Shaping a nanobody against a protein adenylyltransferase

An aspartate set between two valines on a β-strand, a charge amid hydrophobic neighbours, was the most distinctive residue of the site on this target, a protein adenylyltransferase.

Target sequence: MAAEELIKKLKGLKAELQTEYKVKKIGIFGSFVKGEQKKTSDIDVLVEFEEDADLFSLIGLSDFLKTKLKREVDVVPERALRKELRASILRDVVYV

Starting nanobody (VHH): EVQLVESGGGVVQPGGSLRLSCAASGFVSRNVLDYWYRQAAGIERELIAAIDGEDITGYVDSVKGRFTISRDNSENTMYLQMNSLRAEDTGLYYCARIYSINEYLYYYGLPRRSWGQGTLVTVSS

Modelled complex:
């Protein structure tokens, strides 16, 4: 799956992400953004959740994206980024 | 790579209590997200309780005040204390753990999921 196809799929899901999973912003990063993805590569997404999101939002979003994208998705809340990695990830992230 | 084994299920009368255990082996980390599903016959499985690596918990409304999720990191085991059980709590209870094998990018990002085999809870008079 190419990065452009992934972005298009996520854009098509945006309303559901916002209403069902309390997603404010979602972007992709990692191997898919760099064009280094393999057939088995996980999809890395960076997510900013609404303030009232909970653990069920995170777990549910992970399951939803795996189902829709038919691939393992590593859902990373922005507030949970390791400090050492934050600048490089935010530089590379492609928001939807 | 992570193996999960549930135990503690059984037959109990309404109003009774059970404590479920979920022992994890293999990958050992405090940066995990543990949770319980349950599934009654003919019904979609339902996410009921979750606990993260900082012991923040969440519950579905139908079990709030009756069920408590907890974890003992020294034994790599999580628990579900179930009180005031009702007939509608009958079902197969599974534990699950989300964890990451890629430590470079995330301490909390968890692309892998392991499932237990399930433990049966029957609430009947």
């Amino acid at each position: 799956m190419a990065a452009e196809e992934l972005i298009k799929k996520l854009k098509g899901l945006k309303a559901e992400l916002q209403t069902e999973y309390k997603v404010k912003k979602i972007g992709i990063f990692g191997s898919f953004v760099k064009g280094e993805q393999k057939k088995t590569s996980d999809i890395d997404v960076l997510v900013e959740f609404e303030e009232d999101a909970d653990l069920f939002s995170l777990i549910g979003l992970s399951d939803f994206l795996k189902t829709k994208l038919k691939r393992e998705v590593d859902v990373v809340p922005e507030r949970a980024l390791r400090k050492e990695l934050r600048a490089s990830i935010l530089r590379d992230v492609v928001y939807v | 790579e992570v193996q999960l084994v549930e135990s503690g299920g059984g037959v109990v009368q309404p109003g009774g209590s059970l404590r479920l255990s979920c022992a994890a082996s293999g990958f050992v980390s405090r940066n995990v997200l543990d949770y319980w599903y349950r599934q009654a016959a003919g019904i979609e499985r339902e996410l009921i309780a979750a606990i993260d690596g900082e012991d923040i918990t969440g519950y579905v409304d139908s079990v709030k005040g009756r069920f408590t999720i907890s974890r003992d990191n020294s034994e790599n085991t999580m628990y579900l204390q179930m009180n005031s059980l009702r007939a509608e709590d009958t079902g197969l209870y599974y534990c699950a753990r989300i964890y990451s094998i890629n430590e470079y990018l995330y301490y909390y990002g968890l692309p892998r999921r392991s499932w237990g085999q399930g433990t049966l809870v029957t609430v009947s008079s």

Every structure and every change in binding here was computed by a model that rated predicted interfaces, and none was measured. Residues were numbered sequentially along each chain, without an antibody numbering scheme. Each step made one or more swaps in the parent sequence, the best nanobody up to that point.

1. Gly109→Ser + Arg112→Ser, both in CDR3, gave a design that was inferior by the score to the starting nanobody. The swaps added a side chain at a flexible glycine and removed a positive charge. Neither design could be placed reliably on the target, so contacts could not explain the result. The parent sequence stayed.

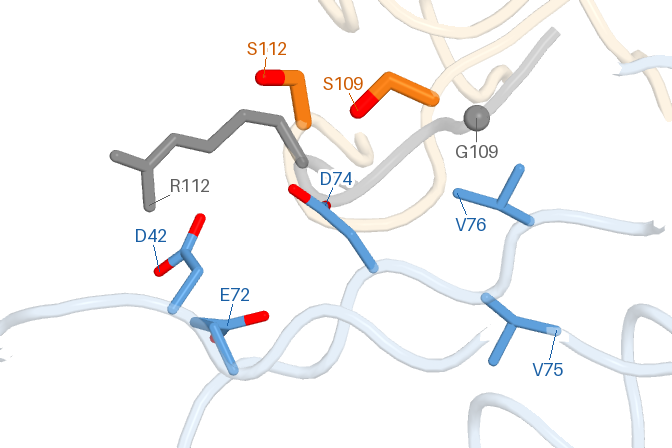
Gly109→Ser + Arg112→Ser, with old side chains in gray, new ones in orange, and target Asp42, Glu72, Asp74, Val75 and Val76 in blue. The close-ups each come from a single predicted structure, whose polar contacts are dashed; a bond that most other predictions lack is treated as absent in the text.

2. With Arg112→Val alone, the nanobody was expected to be a weaker binder, and the swap was dropped. The binding geometry remained uncertain, but the result suggested that this CDR3 position preferred a long, positive side chain to a short hydrophobic one.

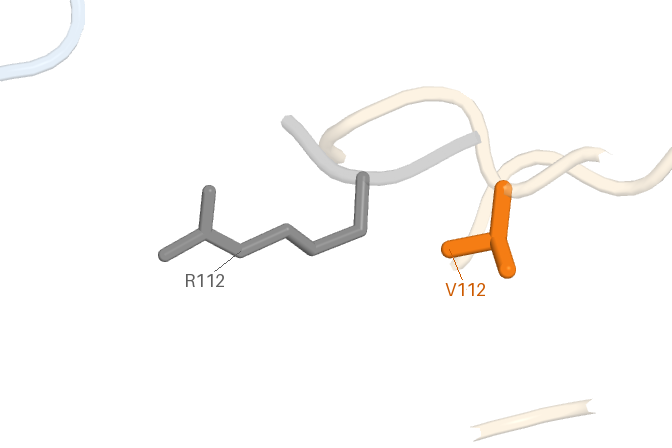
Arg112→Val, with the old binder laid onto the new pose and no target residue near enough to draw.

3. Val32→Tyr + Pro111→Asn was superior by the score and became the parent sequence. A credible complex now emerged, in which Asn111 of CDR3 lay against target Asp74, the strand aspartate, while Tyr32 of CDR1 made no consistent contact. Replacing proline may have let the loop fit along the strand, although neither swap was tested alone.

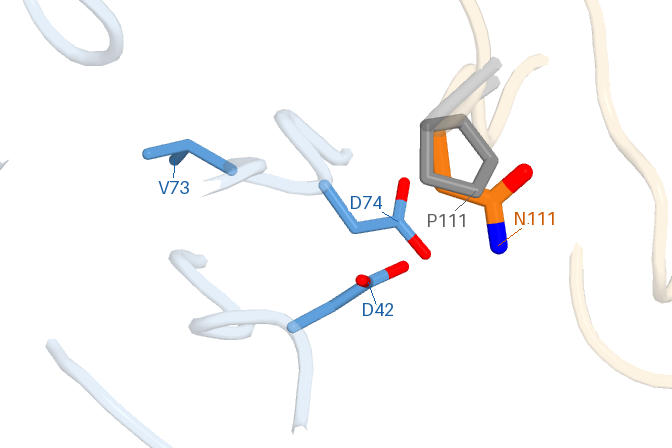
Pro111→Asn with target Asp42, Val73 and Asp74.

4. Tyr106→Leu + Arg113→Asn, in CDR3, was expected to make a weaker binder and was set aside. In the parent sequence, Tyr106 grazed target Arg82 and Ile89, while Arg113 rested on target Ser62 and formed a salt bridge with Asp63, close to the like charge of Lys66. The variant had no dependable placement, and the loss could not be traced to either swap.

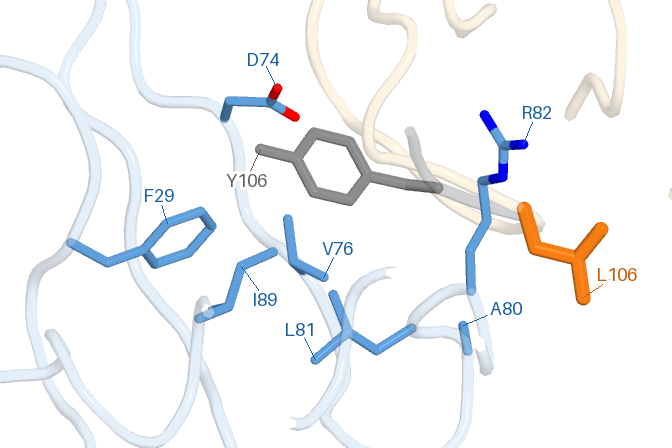
Tyr106→Leu among target residues including Phe29, Val76, Arg82 and Ile89.

5. Tyr59→Arg + Leu105→His + Tyr106→Ser + Gly109→Pro proved inferior by the score, leaving the parent sequence in place. The old contacts were all light: Tyr59 of CDR2 with target Phe56, Leu105 and Tyr106 around target Arg82, and Gly109 along target Asp74 to Val76. Lost hydrophobic surface or a stiffened CDR3 could have been responsible, but the new complex was too uncertain to tell.

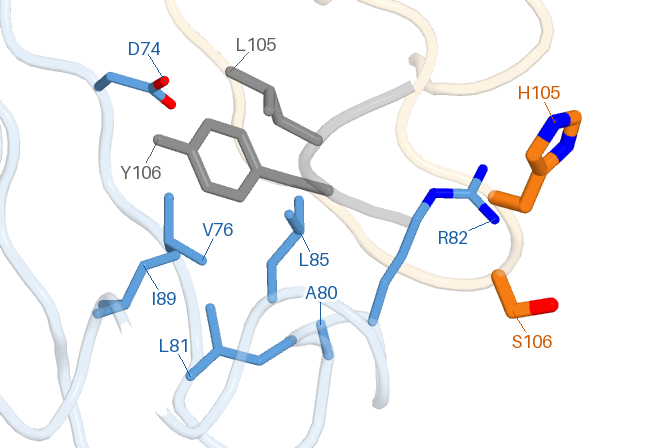
Tyr106→Ser + Leu105→His laid onto the earlier design's pose, with target residues including Arg82, Leu85 and Ile89.

6. Leu110→Phe left the design about level by the score and was not adopted at this step. This CDR3 residue kept its backbone hydrogen bond to target Asp74, and now also packed against target Leu58 and paired backbone to backbone with target Val75. Binder Asn111 gained a hydrogen bond to target Asp42. The contacts did not explain why these additions brought no advantage.

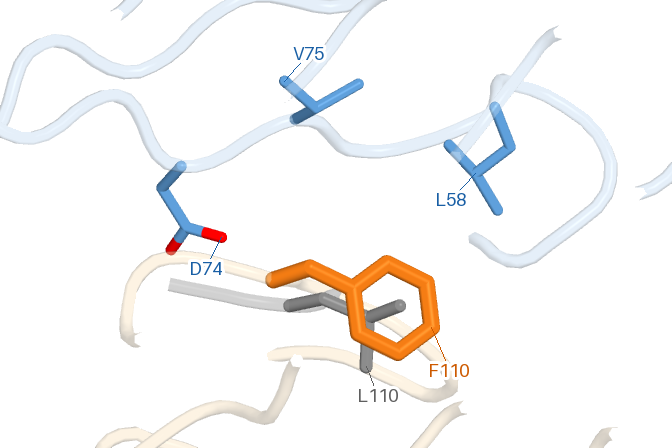
Leu110→Phe with target Leu58, Asp74 and Val75.

7. A weaker binder was expected from Asn111→Lys, so asparagine stayed. Lysine still lay against target Asp74 and formed salt bridges with both it and target Asp42, but binder Arg112 lost its own bridge to Asp42. The adjacent positive residues may have competed for one acid, offsetting an apparently good charge match.

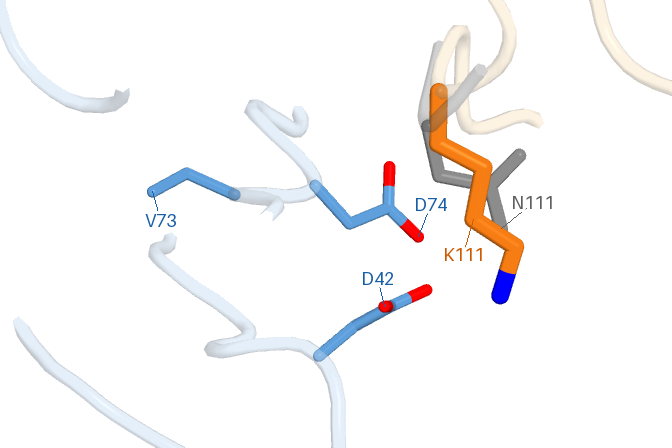
Asn111→Lys with target Asp42, Val73 and Asp74.

8. Tyr59→Trp + Tyr108→Asn was inferior by the score and was discarded. Tryptophan only brushed target Phe56, as tyrosine had. In CDR3, the packing of Tyr108 against target Ala80 gave way to glancing contacts with target Val76, Ala80 and Arg82, and binder Leu33 lost its packing against target Leu58. Looser packing was a plausible cause.

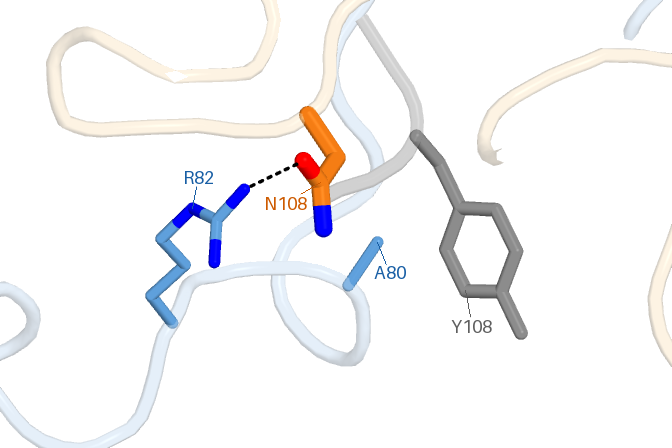
Tyr108→Asn with target Ala80 and Arg82, the old binder laid onto the new pose.

9. After Tyr35→Phe + Asp52→Ser + Leu105→Ile + Arg113→Ser, the design was expected to be a far weaker binder, and the parent sequence was retained. Three of the old residues had engaged one target helix: Tyr35 of CDR1 at target Ile59, Asp52 of CDR2 at target Leu55, and Arg113 at target Ser62 and Asp63. Leu105 had skimmed target Arg82 and Leu85. With no trustworthy structure for the variant, no single swap could be blamed.

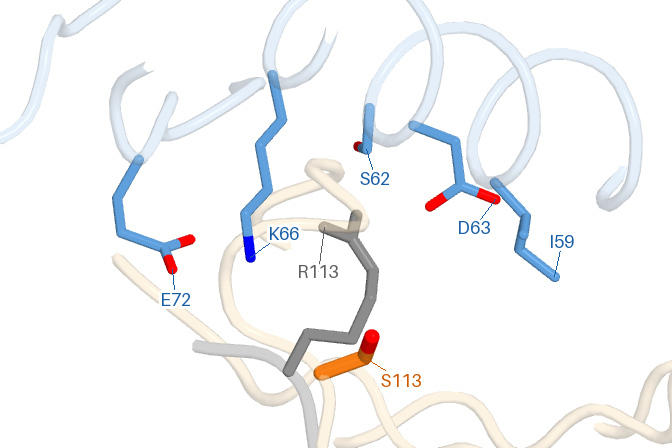
Arg113→Ser laid onto the earlier design's pose, with target residues including Ser62, Asp63 and Lys66.

10. Gly58→Asn, in CDR2, was expected to give a stronger binder and was carried forward. Glycine had scarcely reached target Leu55 and Phe56. Asparagine packed against both and against target Asp54, and hydrogen-bonded to the Leu55 backbone. Backbone groups near the start of a helix often lack partners, which probably explained why a small polar side chain suited this spot.

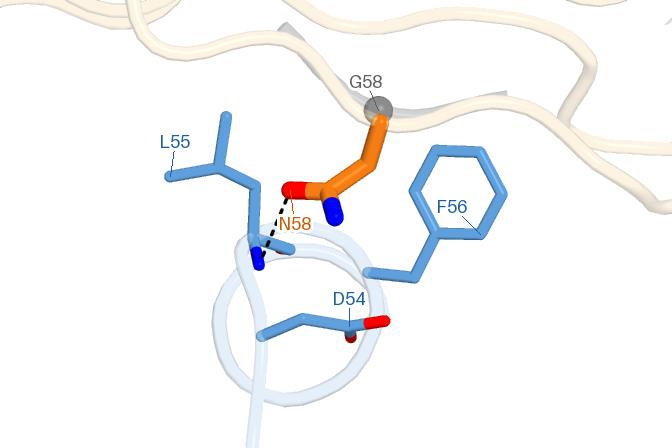
Gly58→Asn with target Asp54, Leu55 and Phe56.

11. Ile98→Leu + Leu110→Phe was superior by the score, and both CDR3 swaps entered the parent sequence. Where Ile98 had only grazed target Ser62, leucine packed against target Ile59 and Ser62. Phe110 kept the contacts with target Leu58 and Asp74 and added the backbone pairing with Val75. Binder Tyr107 gained hydrogen bonds to target Asp44 and Asp74 and packing against Val76, while binder Leu33 lost its packing against target Leu55. Since Phe110 alone had been neutral on an earlier parent sequence, the gain probably involved Leu98 or the combination.

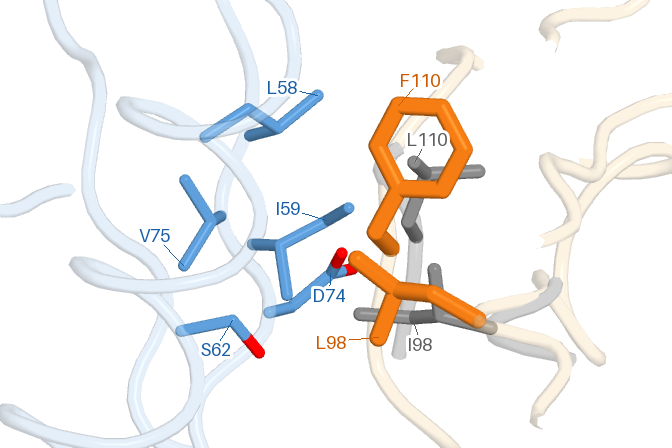
Ile98→Leu + Leu110→Phe with target Leu58, Ile59, Ser62, Asp74 and Val75.

12. Tyr35→Val + Asp52→Ile + Tyr107→Ser + Arg112→Tyr came out far inferior by the score and was rejected. Ile52 still met target Leu55, but Val35 hardly reached target Ile59. Ser107 gave up the tyrosine's hydrogen bonds and its packing against target Phe29, Asp74 and Val76. Tyr112 lost the salt bridge to target Asp42, and binder Phe110 lost its backbone pairing. New contacts elsewhere, including binder Tyr106 on target Phe29, apparently could not compensate.

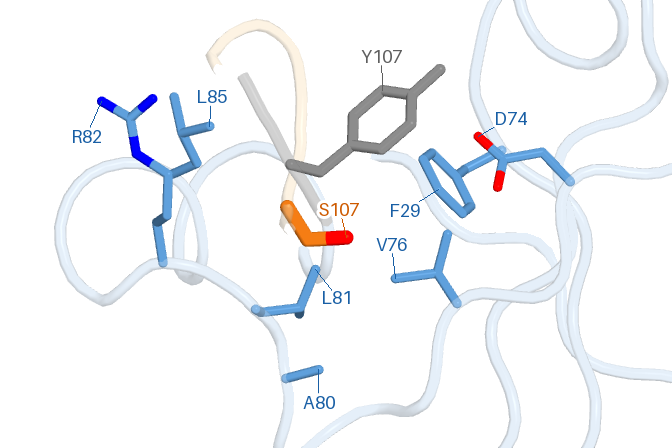
Tyr107→Ser among target residues including Phe29, Asp74, Val76, Ala80 and Arg82.

13. Leu33→Ile + Thr57→Ile + Tyr104→Ser + Tyr108→Arg yielded a new parent sequence, expected to be a stronger binder. In CDR1, Ile33 packed against target Leu55, Leu58 and Ile59, where leucine had covered only Ile59. Binder Ile56 gained packing against target Leu55, and binder Tyr37 a hydrogen bond to target Asp63. Positions 57 and 104 made no lasting contact before or after. Arg108 traded a hydrogen bond and packing with target Arg82 for a nearby like charge, so better coverage of the helix may have outweighed a local cost.

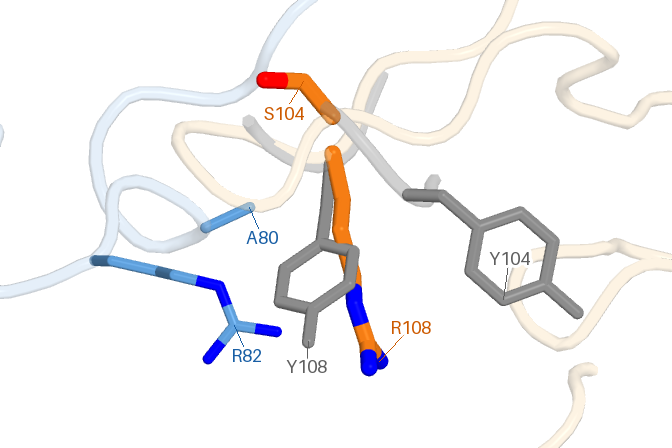
Tyr108→Arg + Tyr104→Ser with target Ala80 and Arg82.

14. Asn102→Gly + Arg113→His, in CDR3, was superior by the score and was kept. Position 102 had no stable contact in either form. His113 only brushed target Ser62, giving up arginine's hydrogen bond there and its salt bridge to target Asp63, but also the like charge beside target Lys66. Framework Arg45 now bridged to target Asp63, as binder Tyr37 lost its bond there. Binder Ser104 gained a hydrogen bond to target Asp74, and Arg108 settled against target Ala80. The benefit may have come from this rearrangement.

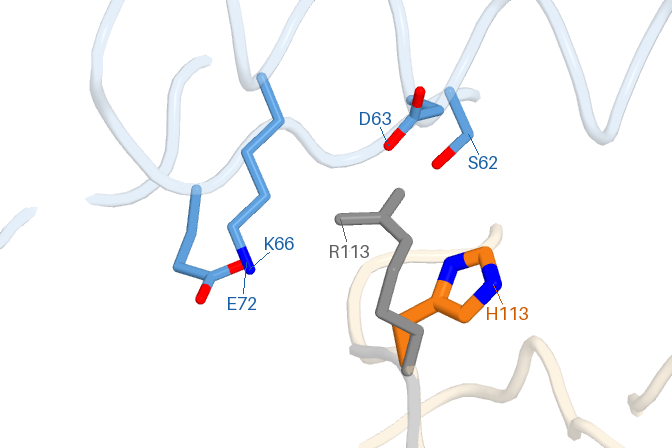
Arg113→His with target Ser62, Asp63, Lys66 and Glu72.

15. Tyr35→Val + Ile51→Met + Leu98→Trp + Tyr107→Leu was expected to produce a much weaker binder and went no further. Met51 of CDR2 stayed marginal at target Leu55, and Trp98 kept leucine's partners. However, Val35 again barely reached target Ile59, Leu107 held target Phe29 and Val76 but lost Leu85 and Ile89, and binder Phe110 lost its packing against target Pro77. The smaller replacements for the tyrosines probably lacked the necessary reach.

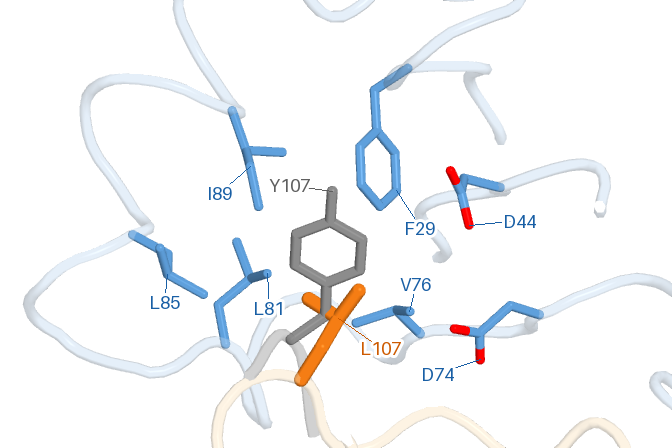
Tyr107→Leu among target residues including Phe29, Val76, Leu85 and Ile89.

16. Asp52→Ser made no appreciable difference by the score, and the parent sequence kept aspartate. Both side chains rested on target Leu55, so the charge seemed dispensable. This hinted that the large loss in step 9 involved the other swaps, although the parent sequence had since changed.

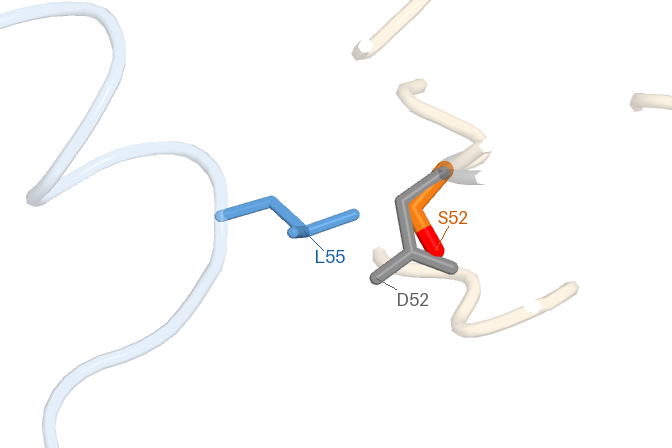
Asp52→Ser with target Leu55.

17. Leu98→Arg was inferior by the score, so leucine remained. Arginine stayed against target Ser62 and gained a salt bridge to target Asp63, but no longer packed against target Ile59. Binder Arg112 also lost its packing and salt bridge with target Glu72. A bridge to an acid that already had a partner was apparently a poor exchange for these contacts.

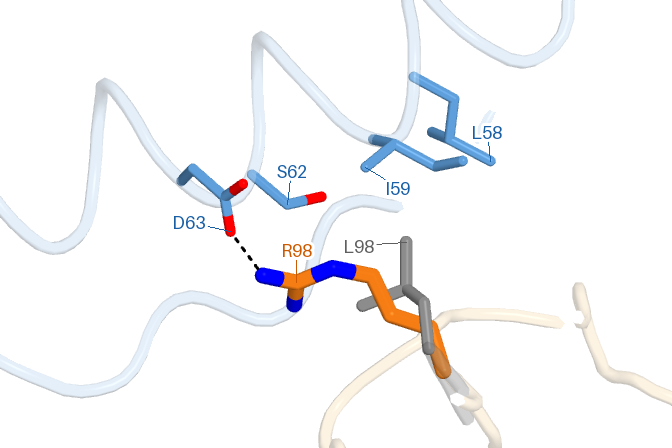
Leu98→Arg with target Leu58, Ile59, Ser62 and Asp63.

18. With Arg108→Tyr + Asn111→Leu, the nanobody was expected to be a far weaker binder, and neither swap was kept. Tyr108 removed the like charge near target Arg82 but touched it and target Ala80 only lightly. Leu111 packed against target Asp42, Glu72, Val73 and Asp74, yet lost asparagine's hydrogen bond to Asp42, while binder Ser104 lost its bond to target Asp74. Covering acids with a side chain unable to hydrogen-bond was a likely cost, though the swaps were not separated.

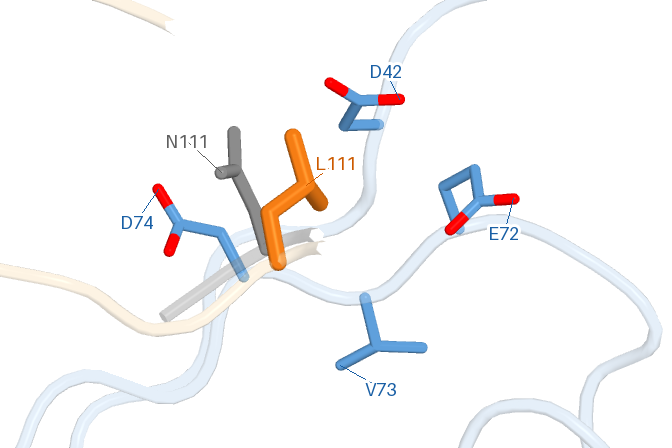
Asn111→Leu with target Asp42, Glu72, Val73 and Asp74.

The best design overall came from step 14. It was far superior to the start by the score, and its interface was predicted with confidence. It carried Val32→Tyr + Leu33→Ile + Thr57→Ile + Gly58→Asn + Ile98→Leu + Asn102→Gly + Tyr104→Ser + Tyr108→Arg + Leu110→Phe + Pro111→Asn + Arg113→His.

Final sequence: EVQLVESGGGVVQPGGSLRLSCAASGFVSRNYIDYWYRQAAGIERELIAAIDGEDIINYVDSVKGRFTISRDNSENTMYLQMNSLRAEDTGLYYCARLYSIGESLYYRGFNRHSWGQGTLVTVSS

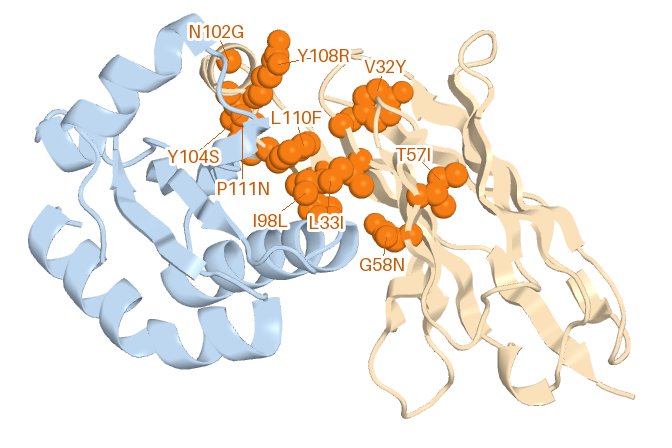
The whole final complex, with the target in pale blue, the binder in pale orange and side chains that differ from the start as orange spheres.

The predictions favored a binder that served three parts of this target. On the helix bearing target Leu55, Phe56, Leu58 and Ile59, they favored hydrophobic cover from binder Ile33, Tyr35, Leu47, Ala50 and Leu98. Polar contacts bordered this patch, with binder Asn58 bonding to the helix backbone and binder Arg45 pairing with target Asp63.

Along the acidic region around target Asp74, they favored backbone pairing through binder Phe110, small neutral hydrogen-bonding side chains at binder positions 104 and 111, and an arginine at 112 to bridge target Asp42 and Glu72. On the patch formed by target Phe29, Val76, Leu85 and Ile89, they favored the large aromatic side chain of binder Tyr107, supported by Tyr106.

Single swaps argued against lysine at binder position 111, arginine at 98 and valine at 112, even though the first two formed new salt bridges. Combined swaps argued, less directly, against shrinking binder Tyr35 or Tyr107 and against placing a leucine at 111 among the target's acids.